The target is a response regulator receiver domain-containing protein from Methylobacteriaceae: MDQPAPPAPRSDVRPDGTNDPRVLALVVESEAVLRIATADLLAEAGFEVLEAWSAPTATRQIELHTGLRLAIVDADLAGPQGRFVLAQEIAARRPDLSLIVLSAGLSPEPGDLPEQARFAQKPLSAALAREAWERIAR

The starting binder is a 116-residue nanobody: QLQLVESGGGLVQAGGSLRLSCTASGSDVKEGWFRQGPGKEREFVAYIYYQHQVMYYADSVKGRFTISRDNAKNTLYLQMNSLKSEDTAVYYCIADVGLLSMTRVWGKGTRVTVSS

The predicted pose of the binder on its target:
């Protein structure tokens, strides 16, 4: 079979330093194509990327990985009445964690987002991923 | 097993247009395009959830590329206009067919070369 192989997953070689731990990010997105796209941008920026597709799986990743530095959270996961609930729960549990909240919908009203969170429209931009890396990894 | 077959790639001059096609089964398929240029990592291009008429584009292609689906033909399209040399890549179609996004199917790829 001489067909080209599917696109390779991003190979992201971390710096090999015993005192320089990998910088972890979590992507919470129910739509697999968008989750892959978001994870690719974060990996290209330098993050090691964990994935979740629901609020329960996101909570599990946060509990298992105390070293997380960034979470990209889909506001559209919980339907229109719960757009920011997961982000608020994450912020309450991890006030040290950087948050970016993505949505296809309207911008948040004052008070909707936790104070540590930034809102952006879907899909995540390469520029925002690089900005997050530069702010977090230094 | 779902199989995805891309077509429509080729050599085109900068500023030109091409339309890519991807044949997929099913009426509630969430579909998109990725590309991989020479020596580059794969890159998201566009996504459509046909039933809700929701479309997303990478910033690098907004206003130039249009994703669409003809459900009667089970075919996903990517209309590429105002092509630039940086659009040179193998273009891959992807479908999400699992309820929990646990099944992903990639196409074989179709090559687009944009000459200056």
């Amino acid at each position: 079979m001489d067909q080209p192989a599917p696109p390779a997953p991003r190979s992201d070689v971390r710096p090999d330093g015993t005192n320089d731990p990998r910088v972890l990010a979590l992507v919470v997105e129910s739509e697999a194509v968008l989750r892959i796209a978001t994870a690719d941008l974060l990996a290209e920026a330098g993050f090691e990327v964990l994935e979740a597709w629901s609020a329960p799986t996101a909570t599990r990743q946060i509990e298992l990985h105390t070293g997380l530095r960034l979470a990209i959270v889909d506001a559209d996961l919980a339907g229109p009445q719960g757009r920011f609930v997961l982000a608020q729960e994450i912020a309450a549990r991890r006030p040290d964690l950087s948050l970016i909240v993505l949505s296809a919908g309207l911008s948040p009203e004052p008070g909707d987002l936790p104070e540590q969170a930034r809102f952006a429209q879907k899909p995540l931009s390469a520029a925002l991923a690089r900005e997050a890396w530069e702010r977090i990894a230094r | 097993q779902l199989q995805l077959v891309e077509s429509g790639g080729g050599l085109v001059q900068a500023g030109g247009s091409l339309r890519l096609s991807c044949t997929a089964s099913g009426s509630d398929v969430k579909e998109g395009w990725f590309r991989q240029g020479p020596g580059k990592e794969r890159e998201f291009v566009a996504y459509i959830y046909y039933q809700h008429q929701v479309m997303y584009y990478a910033d690098s292609v907004k206003g130039r590329f249009t994703i669409s689906r003809d459900n009667a033909k089970n075919t996903l399209y990517l209309q590429m206009n105002s092509l630039k040399s940086e659009d040179t890549a193998v273009y891959y179609c992807i479908a999400d067919v699992g309820l929990l996004s646990m099944t992903r199917v990639w196409g074989k790829g179709t090559r687009v070369t944009v000459s200056s």

The site centres on a target helix, where A32, V33, L34, I36 and A37 form a nonpolar patch bordered by charged E31, R35 and D40. The target's proline-rich N-terminal stretch and its loop residues W53, A104, K122 and P123 lie around it. Numbering is sequential along each chain and follows no antibody scheme. Structures and outcomes alike come from computer prediction, and none is measured.

Each variant is compared with the reference, the best design so far, which is initially the starting nanobody.

## Variant 1: Y47P

Proline replaces binder Y47, which hydrogen-bonds to target E31 and rests against V33 and L34. The swap is predicted to make the binder far less sticky, and no reliable pose emerges. Proline probably both gives up packing and distorts the strand.

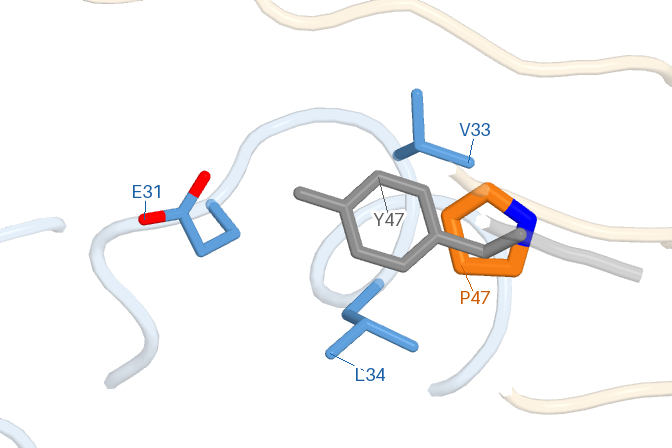
Y47P is shown with the old side chain in gray, the new one in orange, and target E31, V33 and L34 in blue. Here and below, any dashes link polar atoms that lie close in one sampled model; the text goes by what most predictions agree on, which may be fewer bonds.

## Variant 2: Y56L

Binder Y56, lying against target L34, K122 and P123, becomes leucine. The modelled interaction is far stronger than that of the reference, and Y56L is carried forward. Leucine keeps L34 and K122, while binder F44 gains contact with L34 and binder Y49 with target E31 and L34. Binder D96 loses a hydrogen bond to the target backbone. The smaller side chain may let its neighbours settle closer to the helix.

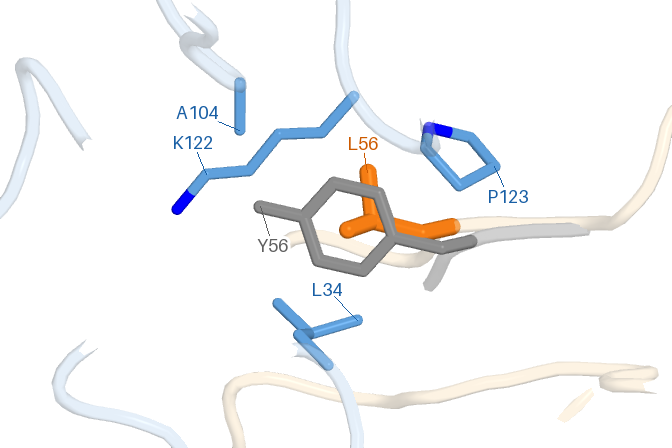
Y56L is shown with target L34, A104, K122 and P123.

## Variant 3: L100M

Binder L100 only grazes target W53. With methionine here, predicted affinity holds about steady, and the reference stays. Methionine also just brushes W53, and binder Y92 loses contact with target P6. So marginal a position probably contributes little with either residue.

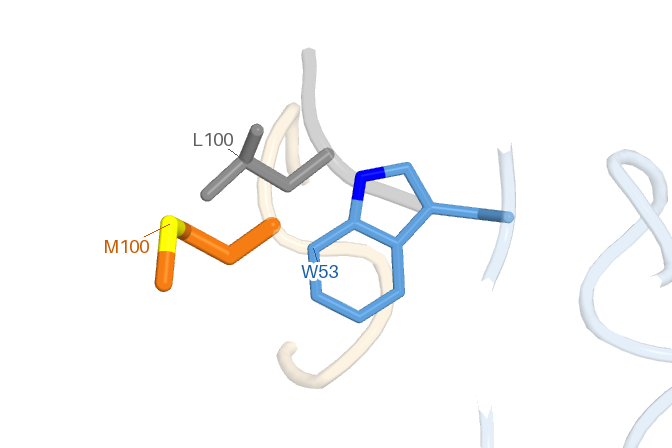
L100M is shown beside target W53.

## Variant 4: Y47L

Leucine takes the place of binder Y47, which touches target E31, V33 and L34. The binder is computed to be much less sticky. Leucine reaches only V33, binder F44 loses target L34, and binder R42 loses target P7 and R10. The swap seems to loosen the fit well beyond its own position.

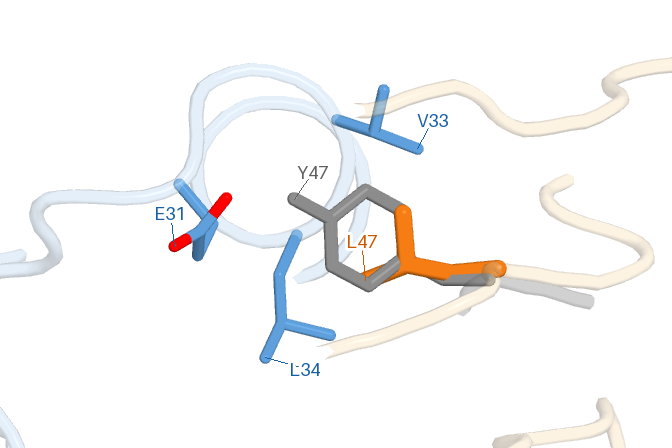
Y47L is shown with target E31, V33 and L34.

## Variant 5: G32A

Binder G32, in glancing contact with target V33, becomes alanine. The predicted interaction is far weaker than the reference's, with no dependable pose. There may be no room for a methyl group, or the backbone may need glycine's flexibility.

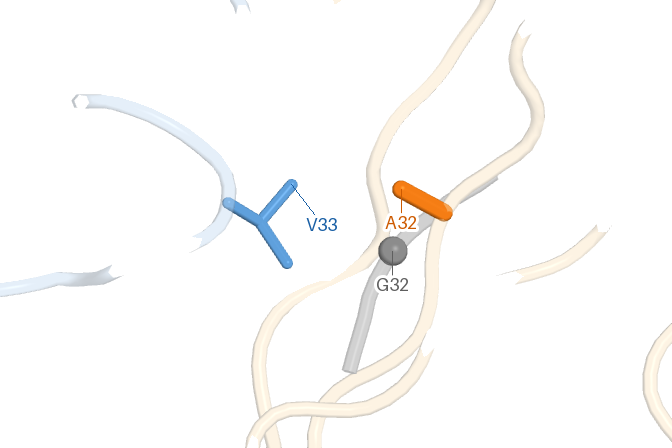
G32A is shown beside target V33.

## Variant 6: Y47W

Binder Y47, against target E31, V33 and L34, is enlarged to tryptophan. Expected affinity falls steeply, and the binder cannot be placed with confidence. The double ring is probably too large for the space beside the helix.

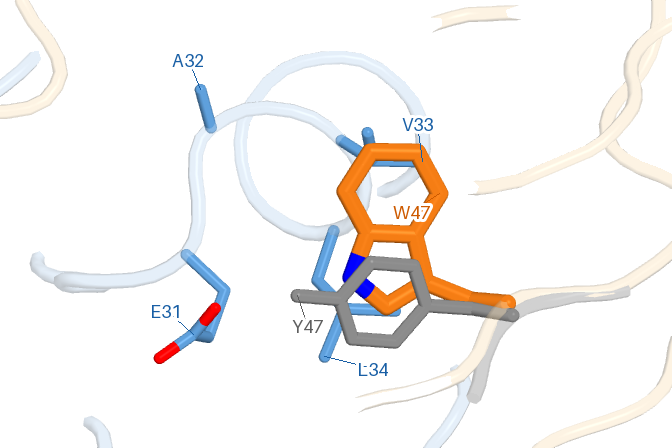
Y47W is laid onto the reference pose, with target E31, A32, V33 and L34.

## Variant 7: K30N

Asparagine replaces binder K30, the salt-bridge partner of target E31. In the prediction, this leaves the binder far less sticky and its position uncertain. A short, neutral side chain cannot make the charge pair, which likely explains the loss.

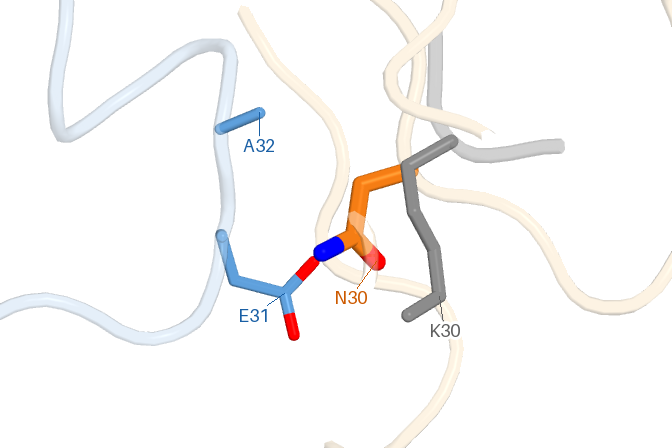
K30N is laid onto the reference pose, with target E31 and A32.

## Variant 8: S101N

Binder S101, which makes a backbone hydrogen bond with target R35, becomes asparagine. The modelled interaction roughly matches that of the reference, so serine stays. Asparagine leans on target W53 in place of that bond, and binder R42 loses its hydrogen bond to target R10. The gain and losses may cancel.

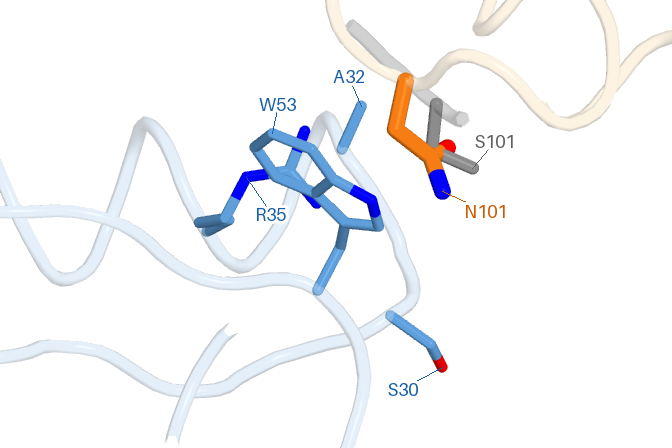
S101N is shown with target S30, A32, R35 and W53.

## Variant 9: L56G

Binder L56 sits against target L34 and K122. With glycine here, predicted affinity drops sharply and no trustworthy pose remains. Removing the side chain presumably leaves a gap over L34, so smaller helps only up to a point.

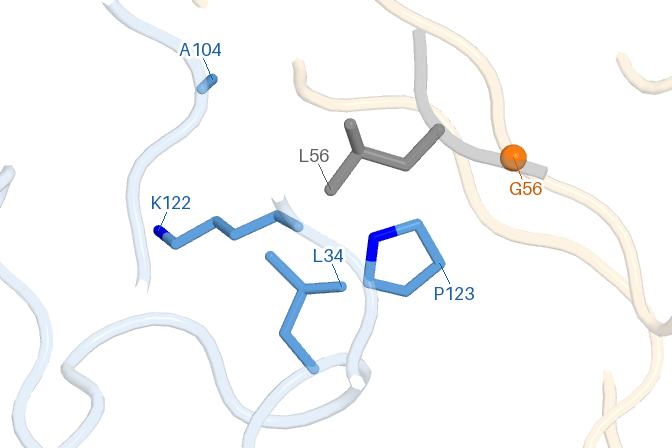
L56G is shown with target L34, A104, K122 and P123.

## Variant 10: D96Y

Tyrosine replaces binder D96, which touches target A32. The swap renders the modelled binder much less sticky. Tyrosine still touches A32, so the contacts do not explain the drop. Its bulk or the lost charge might disturb the binder loop that follows.

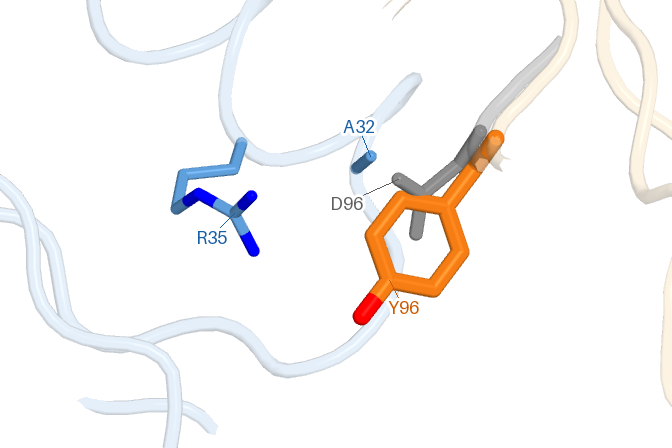
D96Y is shown with target A32 and R35.

## Variant 11: L100I

Binder L100, at the edge of target W53, becomes isoleucine. The computed interaction is about as strong as the reference's, and leucine stays. Isoleucine meets W53 more fully, but binder R42 loses its hydrogen bond to target R10 and binder Y92 leaves target P6. Closer packing on W53 appears to bring no net benefit.

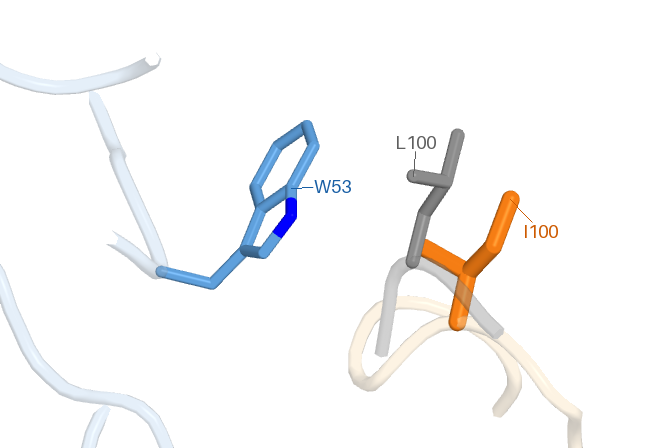
L100I is shown beside target W53.

## Variant 12: L56W

Tryptophan replaces binder L56 against target L34 and K122. Expected affinity falls a long way, and the pose is unreliable. With tyrosine, glycine and tryptophan all well behind leucine, this spot seems to suit a medium-sized nonpolar side chain.

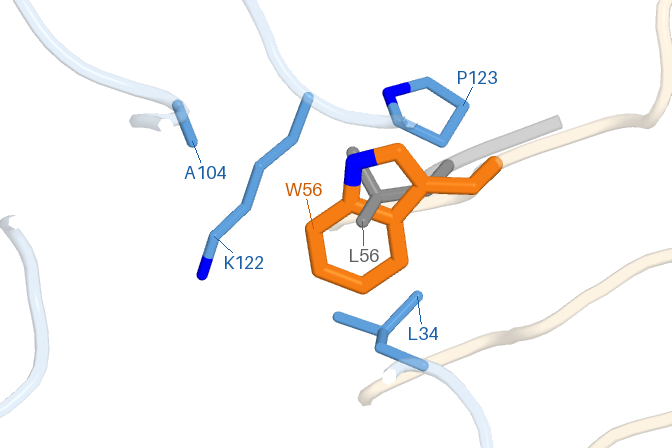
L56W is shown with target L34, A104, K122 and P123.

## Variant 13: I94F

Binder I94, resting on target V33, becomes phenylalanine. The binder is predicted to be far less sticky, with no well-defined placement. Both residues are hydrophobic, so the ring's size or shape is the likely problem.

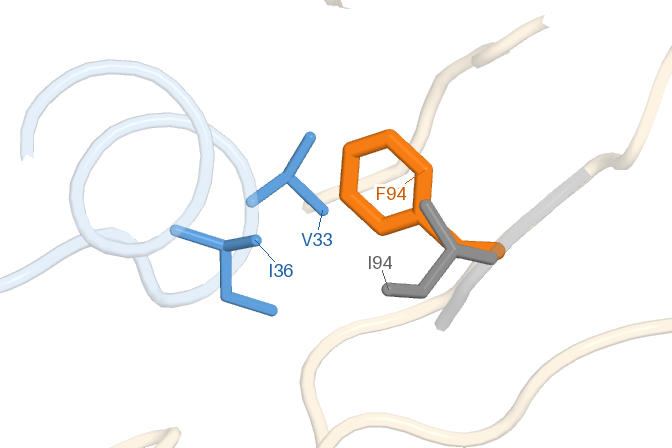
I94F is laid onto the reference pose, with target V33 and I36.

## Variant 14: I94Y

Tyrosine replaces binder I94 at the same contact with target V33. The modelled interaction is much weaker than that of the reference, again without a reliable pose. The ring probably crowds the helix, and burying a hydroxyl may add to the cost.

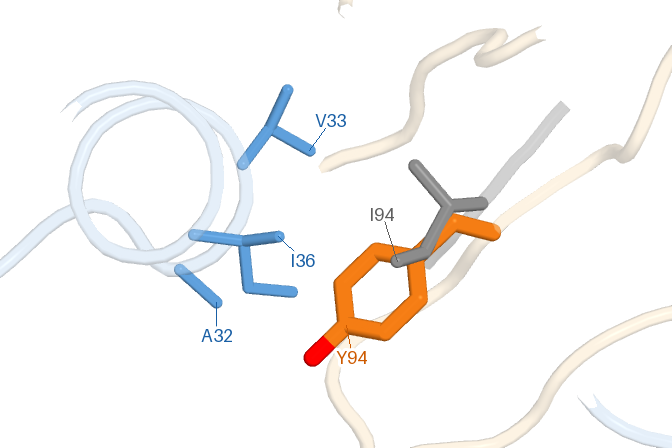
I94Y is shown with target A32, V33 and I36.

## Variant 15: Y47V

Binder Y47 hydrogen-bonds to target E31 and covers V33 and L34. With valine here, predicted affinity is about unchanged, and the reference keeps tyrosine. Valine holds V33 and L34 without the hydrogen bond. Binder W106 gains target P6, binder I94 loses V33, and the binder's own E31 approaches the like-charged target E31.

The hydrogen bond thus looks dispensable. Contact with L34, which valine keeps and leucine loses, may matter more.

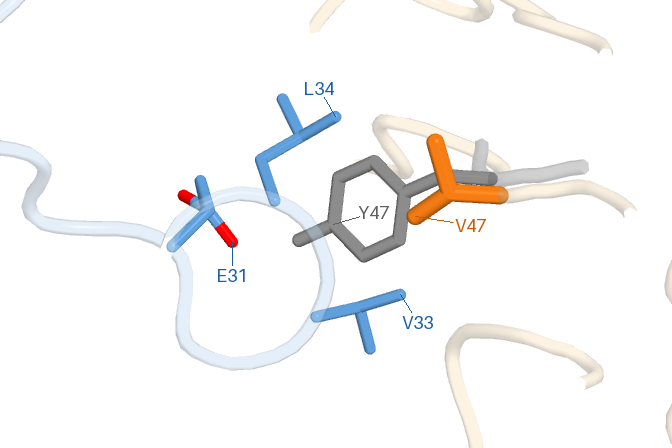
Y47V is shown with target E31, V33 and L34.

## Variant 16: I94A

Binder I94, against target V33, is trimmed to alanine. This leaves the binder far less sticky in the prediction, with no convincing pose. Since both larger and smaller residues fare badly, isoleucine probably fills a snug space and may also support nearby binder side chains.

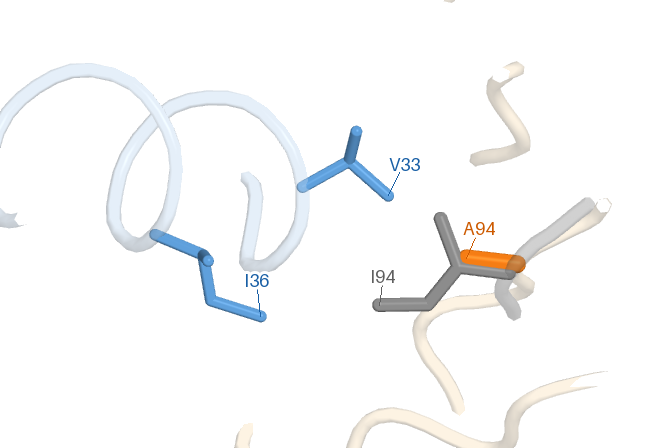
I94A is laid onto the reference pose, with target V33 and I36.

## Variant 17: V54I

Binder V54, just within reach of target A104, becomes isoleucine. The computed interaction is stronger than the reference's, and V54I is carried forward. Isoleucine still only skims A104, so the contacts leave the gain unexplained.

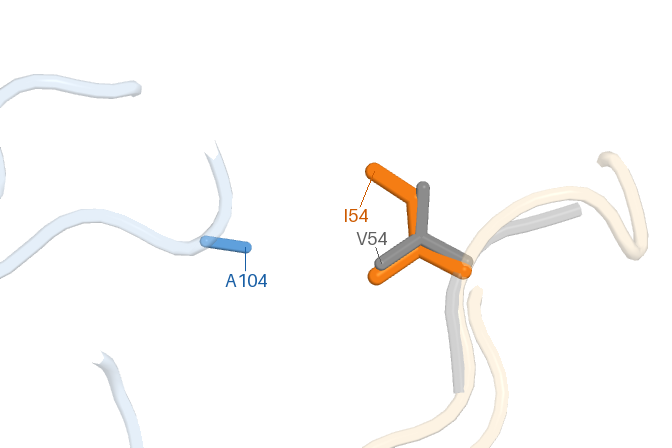
V54I is shown beside target A104.

## Variant 18: R104P

Binder R104 lies on target I36 and forms a salt bridge with E51, but sits near the target's positive R35. With proline here, predicted affinity rises, and this variant becomes the reference. Proline touches target A32 and I36. Binder K108 gains target Q3, binder L100 loses W53, and binder D96 comes near the like-charged target E31. Relief of the repulsion from R35, added nonpolar contact and perhaps a stiffer loop may outweigh the lost salt bridge.

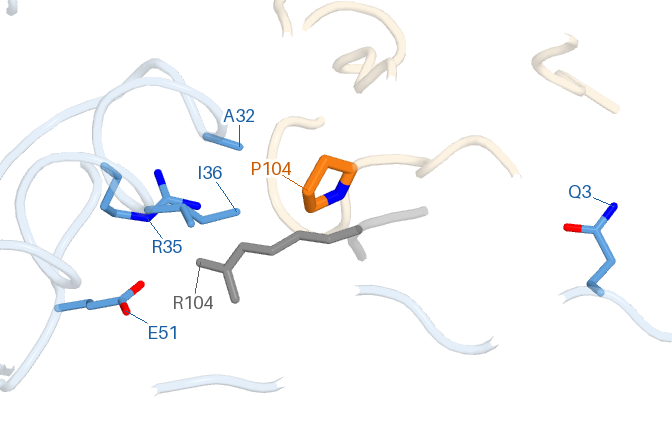
R104P is shown with target Q3, A32, R35, I36 and E51.

## What the target wants

The best design overall is V54I+Y56L+R104P, predicted to bind far better than the start and with a confidently modelled interface: QLQLVESGGGLVQAGGSLRLSCTASGSDVKEGWFRQGPGKEREFVAYIYYQHQIMLYADSVKGRFTISRDNAKNTLYLQMNSLKSEDTAVYYCIADVGLLSMTPVWGKGTRVTVSS

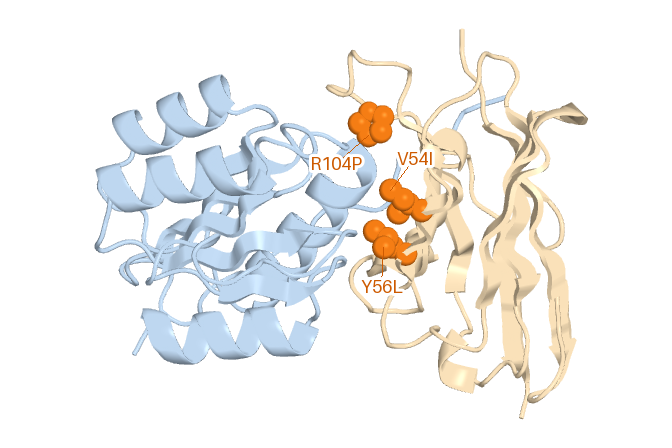
The whole final complex is shown with the target in pale blue, the binder in pale orange and the side chains that differ from the start as orange spheres.

The predictions favor a closely fitted nonpolar surface over the target helix. On the binder, that means leucine at 56 against target L34 and K122, tyrosine or valine at 47 across V33 and L34, and isoleucine at 94 and glycine at 32 beside V33. Around this core they favor lysine at 30 to pair with target E31, aspartate over tyrosine at 96, isoleucine over valine at 54, and proline over arginine at 104.

Binder F34 and F44 also cover the helix, R42 pairs with target D40, and Y92 and W106 meet the target's N-terminal prolines, though no swap tests these. Binder positions 100 and 101 tolerate the modest changes tried.

The predictions argue against aromatic rings at binder positions 56, 94 and 96, trimming 56 to glycine or 94 to alanine, adding a side chain at 32, removing the charge at 30, and placing proline, leucine or tryptophan at 47. Against this helix, size and shape appear to count as much as hydrophobicity.